The target is 30S ribosomal protein S17 from Candidatus Tremblaya phenacola.

Target sequence: MVHTIKAVVSSRKSNKTITVTTNTKHKHSLYNKYISKRKRLQVHDENNLFKVGDLVHITNVKPISKTKSWTALFAFNSSYK

Starting antibody Fv, numbered sequentially along each chain: VH: QVQLQESGPGLVAPSQSLSITCTVSGFSLTRYYVNWVRQPPGKGLEWLGMIDYDGDTYYNSALKSRLSISKDNSKSQVFLKMNSLHTDDTARYYCARLYYTWLDYWGQGTTVTVSS VL: DIVLTQSPASLSASVGETVTITCRASGNKPYDIAWYQQKQGKSPQLLVYYTSKLADGVPSRFSGSGSGTQYSLKINSLQPDDFGSYYCQHIYRPLTFGGGTKLEIK

All structures and binding outcomes here are computed predictions, not measurements.

How does mutating heavy-chain aspartate 56 to serine change affinity relative to the template (the best design so far, initially the starting antibody)?

Result: Predicted affinity is about the same, so the template stays. A salt bridge to target Lys6 becomes a hydrogen bond. Heavy-chain Asp52 and Asp54 also pair with that lysine, which may make this charge dispensable.

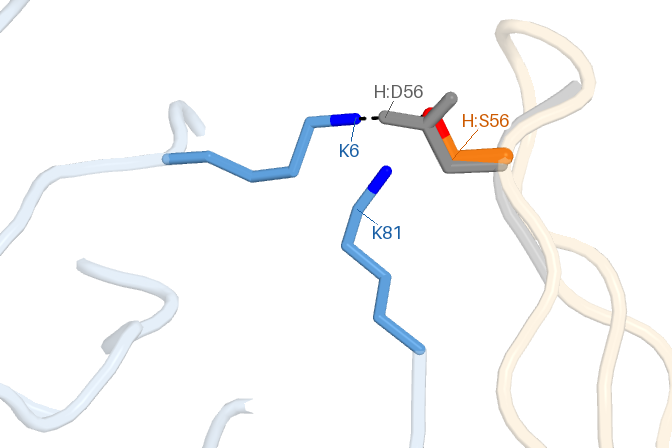
Heavy-chain aspartate 56 to serine near target Lys6 and Lys81, with the old side chain gray, the new one orange and the target blue. Each close-up shows one of several predicted models, with close polar atoms joined by dashes; the text follows the consensus of the predictions, so the two can differ.

How does a design with heavy-chain tyrosine 33 to valine and tyrosine 100 to tryptophan bind compared with the template?

Result: It is predicted to bind more weakly and is dropped. Tyr33 lay against target His57 and Phe74, hydrogen-bonding to the histidine, while Tyr100 met target Thr59 and Val61. Valine may be too short or tryptophan too bulky, but the new complex cannot be placed reliably.

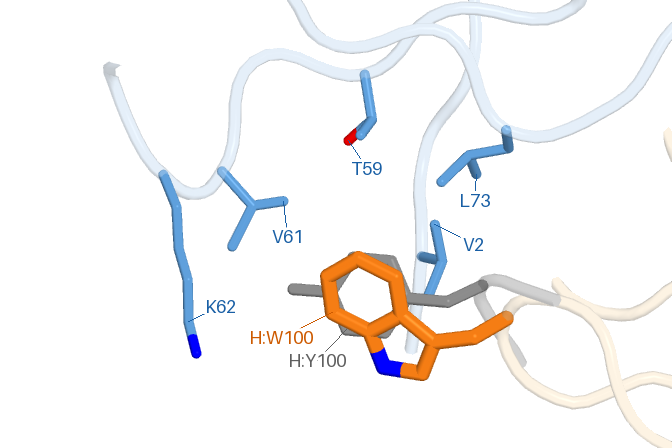
Heavy-chain tyrosine 100 to tryptophan near target Thr59, Val61 and Leu73.

Can you tell whether heavy-chain tyrosine 32 to valine damages the interface?

Result: Binding is expected to hold, and the template stays. Neither side chain touches the target consistently, so there is apparently little to lose.

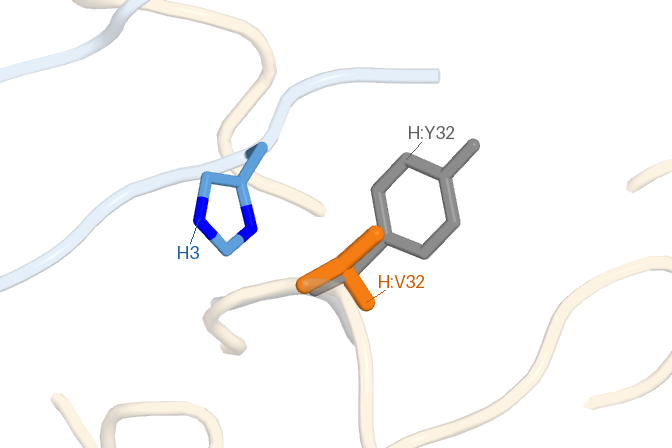
Heavy-chain tyrosine 32 to valine near target His3.

How do heavy-chain tyrosine 53 to tryptophan and light-chain proline 30 to asparagine change affinity?

Result: They are predicted to raise it, and this design becomes the template. Tyr53 rested against target Thr4 and bonded to its backbone; Trp53 also hydrogen-bonds to Thr4. Asn30 stays against target Asn47 but lacks proline's backbone hydrogen bond. These contacts do not clearly explain the gain.

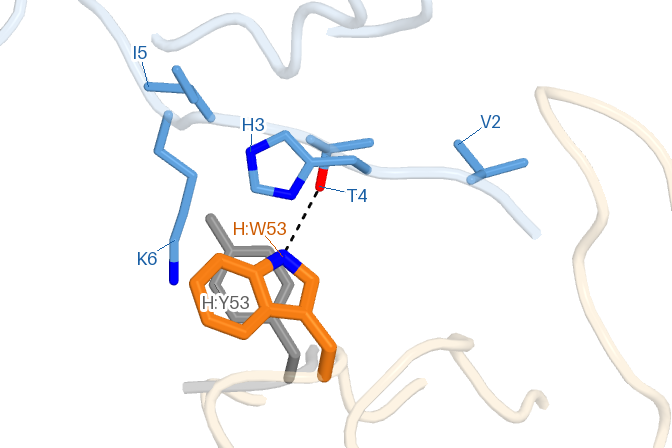
Heavy-chain tyrosine 53 to tryptophan near target Thr4, Ile5 and Lys6.

How does binding compare after mutating heavy-chain threonine 57 to glutamate, tyrosine 58 to phenylalanine and tyrosine 59 to leucine?

Result: It is modelled as about equal, so none is kept. Position 57 only grazes the target either way. Phe58 retains contact with target His57 and Phe76 but has no hydroxyl to bond to the histidine, and Leu59 loses a backbone bond to target Tyr80. Both bonds seem expendable.

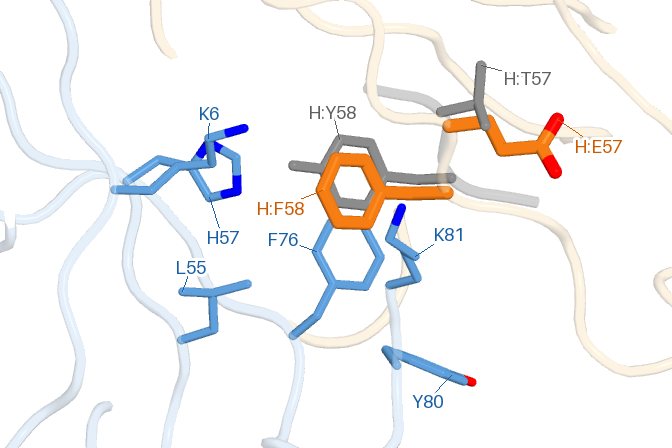
Heavy-chain tyrosine 58 to phenylalanine and threonine 57 to glutamate near target His57, Phe76 and Lys81.

Do heavy-chain tyrosine 32 to phenylalanine, tyrosine 100 to leucine and threonine 101 to arginine harm the interface?

Result: No, they are expected to benefit binding, and all enter the template. Phe32 gives up contact with target Met1. Leu100, in CDR-H3, keeps target Val2 and Leu73 from tyrosine's broader footprint. Arg101 touches Leu73 as threonine did and adds hydrogen bonds to the backbone of target Ala72 and Leu73. Its long reach to this strand may help, though no design tests it alone.

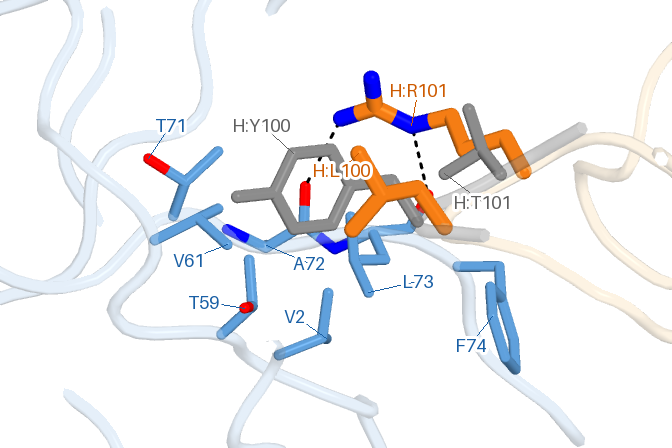
Heavy-chain tyrosine 100 to leucine and threonine 101 to arginine near target Val2, Ala72 and Leu73.

What happens to affinity with heavy-chain tyrosine 33 to phenylalanine, tryptophan 53 to asparagine and aspartate 56 to glutamate?

Result: Computed affinity changes little, and the template stays. Phe33 still meets target Thr4, His57 and Phe74 without bonding to the histidine, suggesting that the ring matters more than the hydroxyl. Asn53 trades contact along target Thr4 to Lys6 for a bond to Thr4's backbone. Glu56 moves the salt bridge from target Lys6 to Lys81.

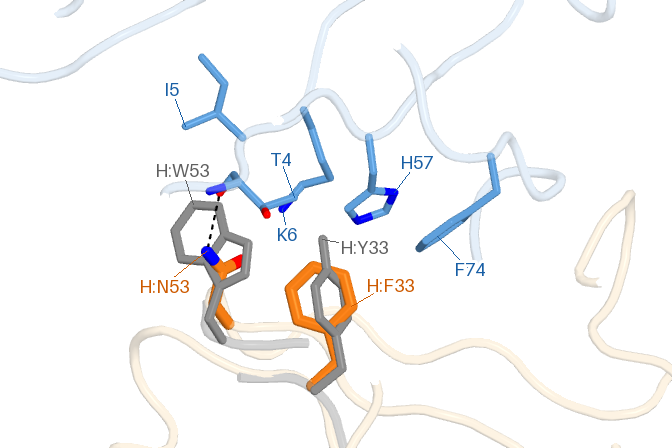
Heavy-chain tyrosine 33 to phenylalanine and tryptophan 53 to asparagine near target Thr4, His57 and Phe74.

How does a design with heavy-chain aspartate 56 to glutamine and leucine 100 to lysine compare with the template?

Result: It is expected to bind about as well and is not adopted. Gln56 merely brushes target Lys6, losing the salt bridge. Lys100 meets target Val2 and Leu73 as leucine did, presumably through its hydrocarbon stem.

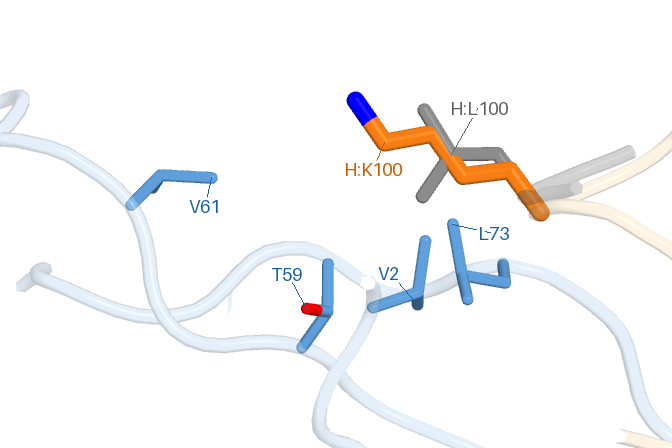
Heavy-chain leucine 100 to lysine near target Val2 and Leu73.

Would light-chain proline 94 to methionine damage the interface?

Result: No, it is predicted to improve binding and joins the template. Both residues only skim target Phe76. Nearby, however, light-chain Ile91 gains contact with Phe76, and light-chain Tyr92 gains hydrogen bonds to target Asp54 and the Ala75 backbone. Removing proline's constraint may let CDR-L3 settle more closely.

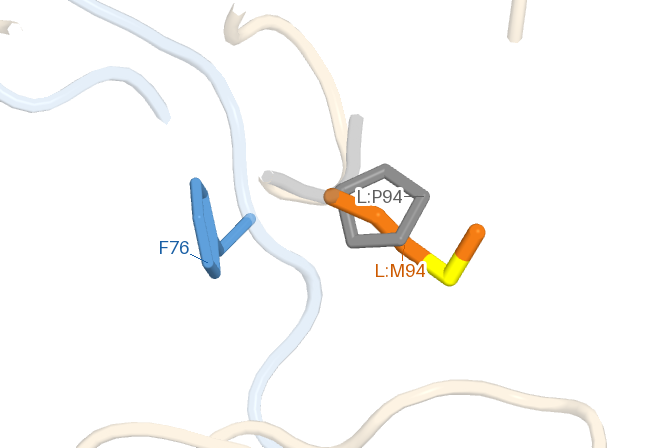
Light-chain proline 94 to methionine near target Phe76.

How do heavy-chain aspartate 52 to lysine and leucine 100 to valine change affinity?

Result: They are expected to lower it greatly and are discarded. Asp52 formed a salt bridge with target Lys6, and Leu100 touched target Thr59 and Leu73. Repulsion between lysines is a plausible cause, but valine's shorter reach could contribute, and no dependable binding arrangement emerges.

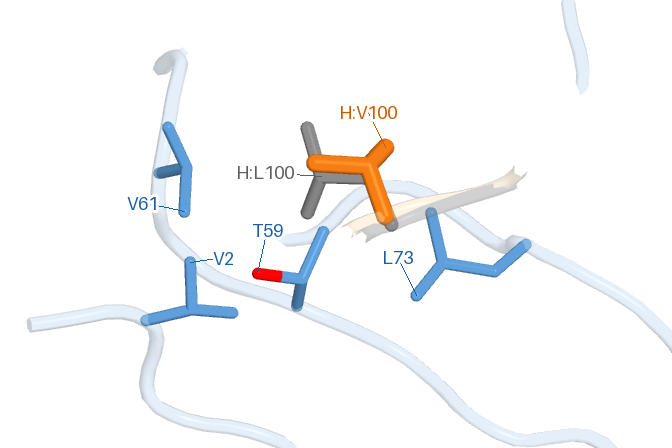
Heavy-chain leucine 100 to valine, overlaid on the template's pose, near target Thr59 and Leu73.

How does binding compare with heavy-chain arginine 31 to leucine and light-chain isoleucine 91 to tryptophan?

Result: It is predicted to be far weaker, so the template stays. Arg31 lay against target Met1, and Ile91 against target Phe74 and Phe76. Tryptophan may crowd those rings, although the new pose is uncertain and either mutation could be responsible.

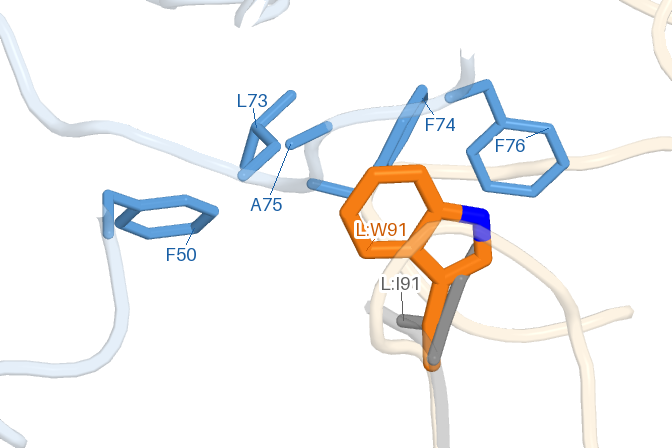
Light-chain isoleucine 91 to tryptophan, overlaid on the template's pose, near target Phe74 and Phe76.

Do light-chain tyrosine 31 to aspartate and arginine 93 to histidine hurt the interface?

Result: Modelled binding holds, and neither is kept. Position 31 exchanges contact with target Leu49 for a backbone bond to target Asn47. His93 bonds to the backbone of target Ala75, but both the salt bridge and light-chain Tyr92's bond to target Asp54 disappear. New CDR-H3 contacts with target Pro63 and Ile64 may compensate.

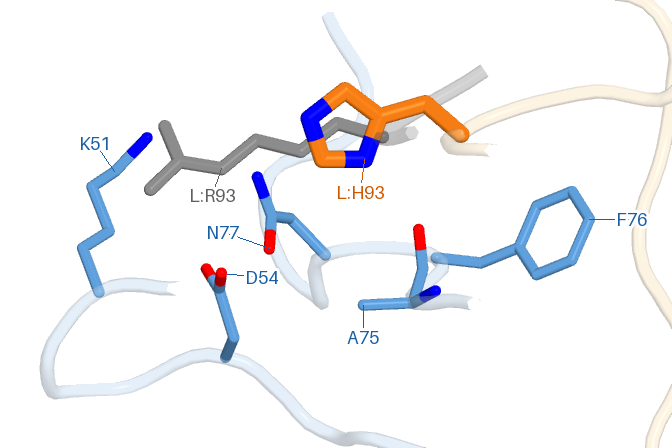
Light-chain arginine 93 to histidine near target Asp54 and Ala75.

How do light-chain asparagine 30 to glutamate, tyrosine 92 to phenylalanine and arginine 93 to glycine affect affinity?

Result: They are predicted to lower it and are dropped. Glu30 adds a backbone bond to target Asn47. Phe92 keeps target Leu49 and Phe50 but loses Asp54 and Ala75, while Gly93 forms a backbone bond with Ala75 and loses the Asp54 salt bridge. The previous design tolerated losing both Asp54 links, so reduced side-chain contact or glycine's flexibility may also matter.

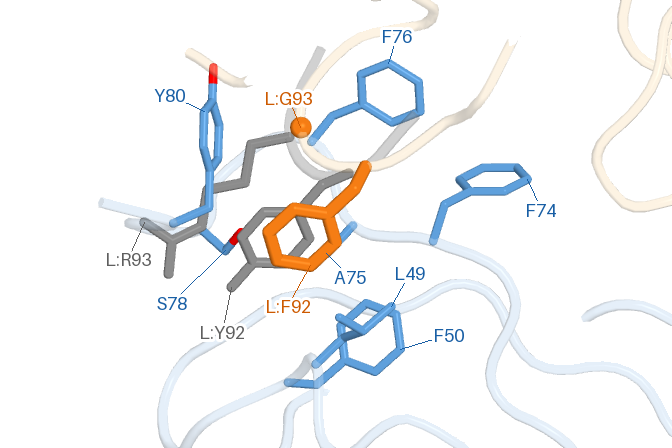
Light-chain tyrosine 92 to phenylalanine and arginine 93 to glycine near target Leu49, Phe50 and Ala75.

How does the heavy-chain leucine 100 to phenylalanine design bind compared with the template?

Result: Its modelled binding is much the same, so leucine stays. The ring keeps target Thr59 and Leu73 and also reaches Pro63, suggesting spare room but little reward for filling it.

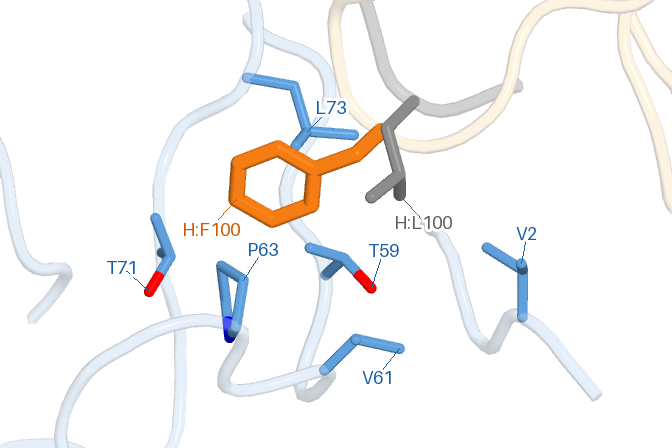
Heavy-chain leucine 100 to phenylalanine near target Thr59, Pro63 and Leu73.

Would heavy-chain phenylalanine 32 to tyrosine and tyrosine 99 to aspartate damage the interface?

Result: No, binding is expected to hold, and the template stays. Phe32, which touches target Met1 in the current template, gives way to a tyrosine bonded to Met1's backbone. Asp99 loses contact with target Val2. Contacts at this tip of the target appear negotiable.

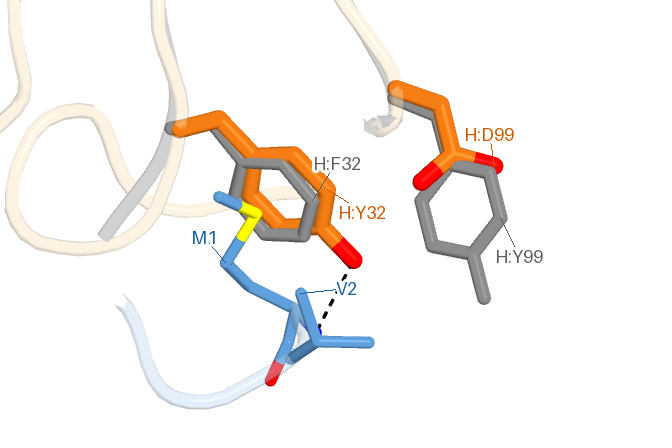
Heavy-chain phenylalanine 32 to tyrosine and tyrosine 99 to aspartate near target Met1 and Val2.

How do heavy-chain phenylalanine 32 to asparagine and tyrosine 58 to serine change affinity?

Result: They raise the predicted affinity, and both are kept. Asn32 lets go of target Met1. Ser58 loses tyrosine's contacts with target His57 and Ser78, but stays against Phe76 and bonds to the Asn77 backbone. Heavy-chain Asp52 now meets His57 and Phe76, so the smaller residue may allow CDR-H2 a closer fit, though neither mutation is tested alone.

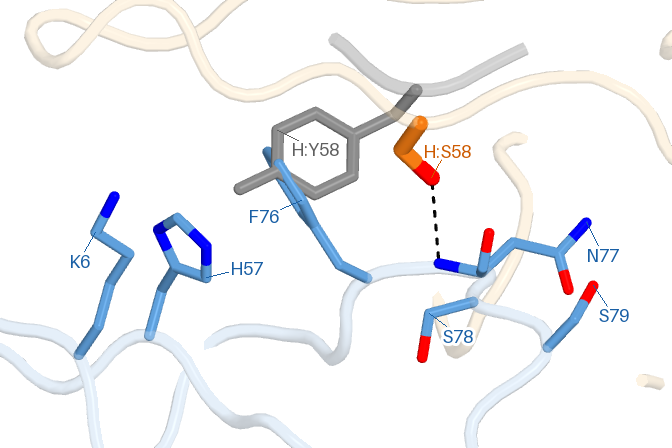
Heavy-chain tyrosine 58 to serine near target His57, Phe76 and Asn77.

This design is the best overall, with a confidently modelled interface and far better predicted binding than the start. It carries heavy-chain Asn32, Trp53, Ser58, Leu100 and Arg101, and light-chain Asn30 and Met94.

Final sequence: VH: QVQLQESGPGLVAPSQSLSITCTVSGFSLTRNYVNWVRQPPGKGLEWLGMIDWDGDTSYNSALKSRLSISKDNSKSQVFLKMNSLHTDDTARYYCARLYLRWLDYWGQGTTVTVSS VL: DIVLTQSPASLSASVGETVTITCRASGNKNYDIAWYQQKQGKSPQLLVYYTSKLADGVPSRFSGSGSGTQYSLKINSLQPDDFGSYYCQHIYRMLTFGGGTKLEIK

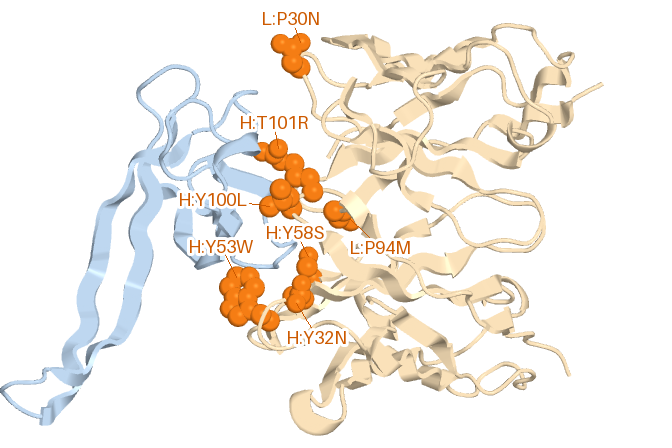
The final complex, with the target pale blue, the antibody pale orange and the mutated side chains as orange spheres.

The predictions favor covering the target's hydrophobic Leu73, Phe74 and Phe76 while hydrogen-bonding to the neighboring backbone. On the heavy chain, that means an aromatic ring at 33, leucine or a comparably long side chain at 100, arginine at 101 and a small polar residue at 58. Acidic heavy-chain residues suit target Lys6, although the charge at 56 is optional. On the light chain, the predictions favor isoleucine at 91, tyrosine at 92 against target Leu49, Phe50 and Asp54, and methionine over proline at 94.

The changes to avoid are known only from combinations: valine at heavy-chain 33 with tryptophan at 100, lysine at heavy-chain 52 with valine at 100, tryptophan at light-chain 91 with leucine at heavy-chain 31, and trimming light-chain 92 and 93 alongside glutamate at 30.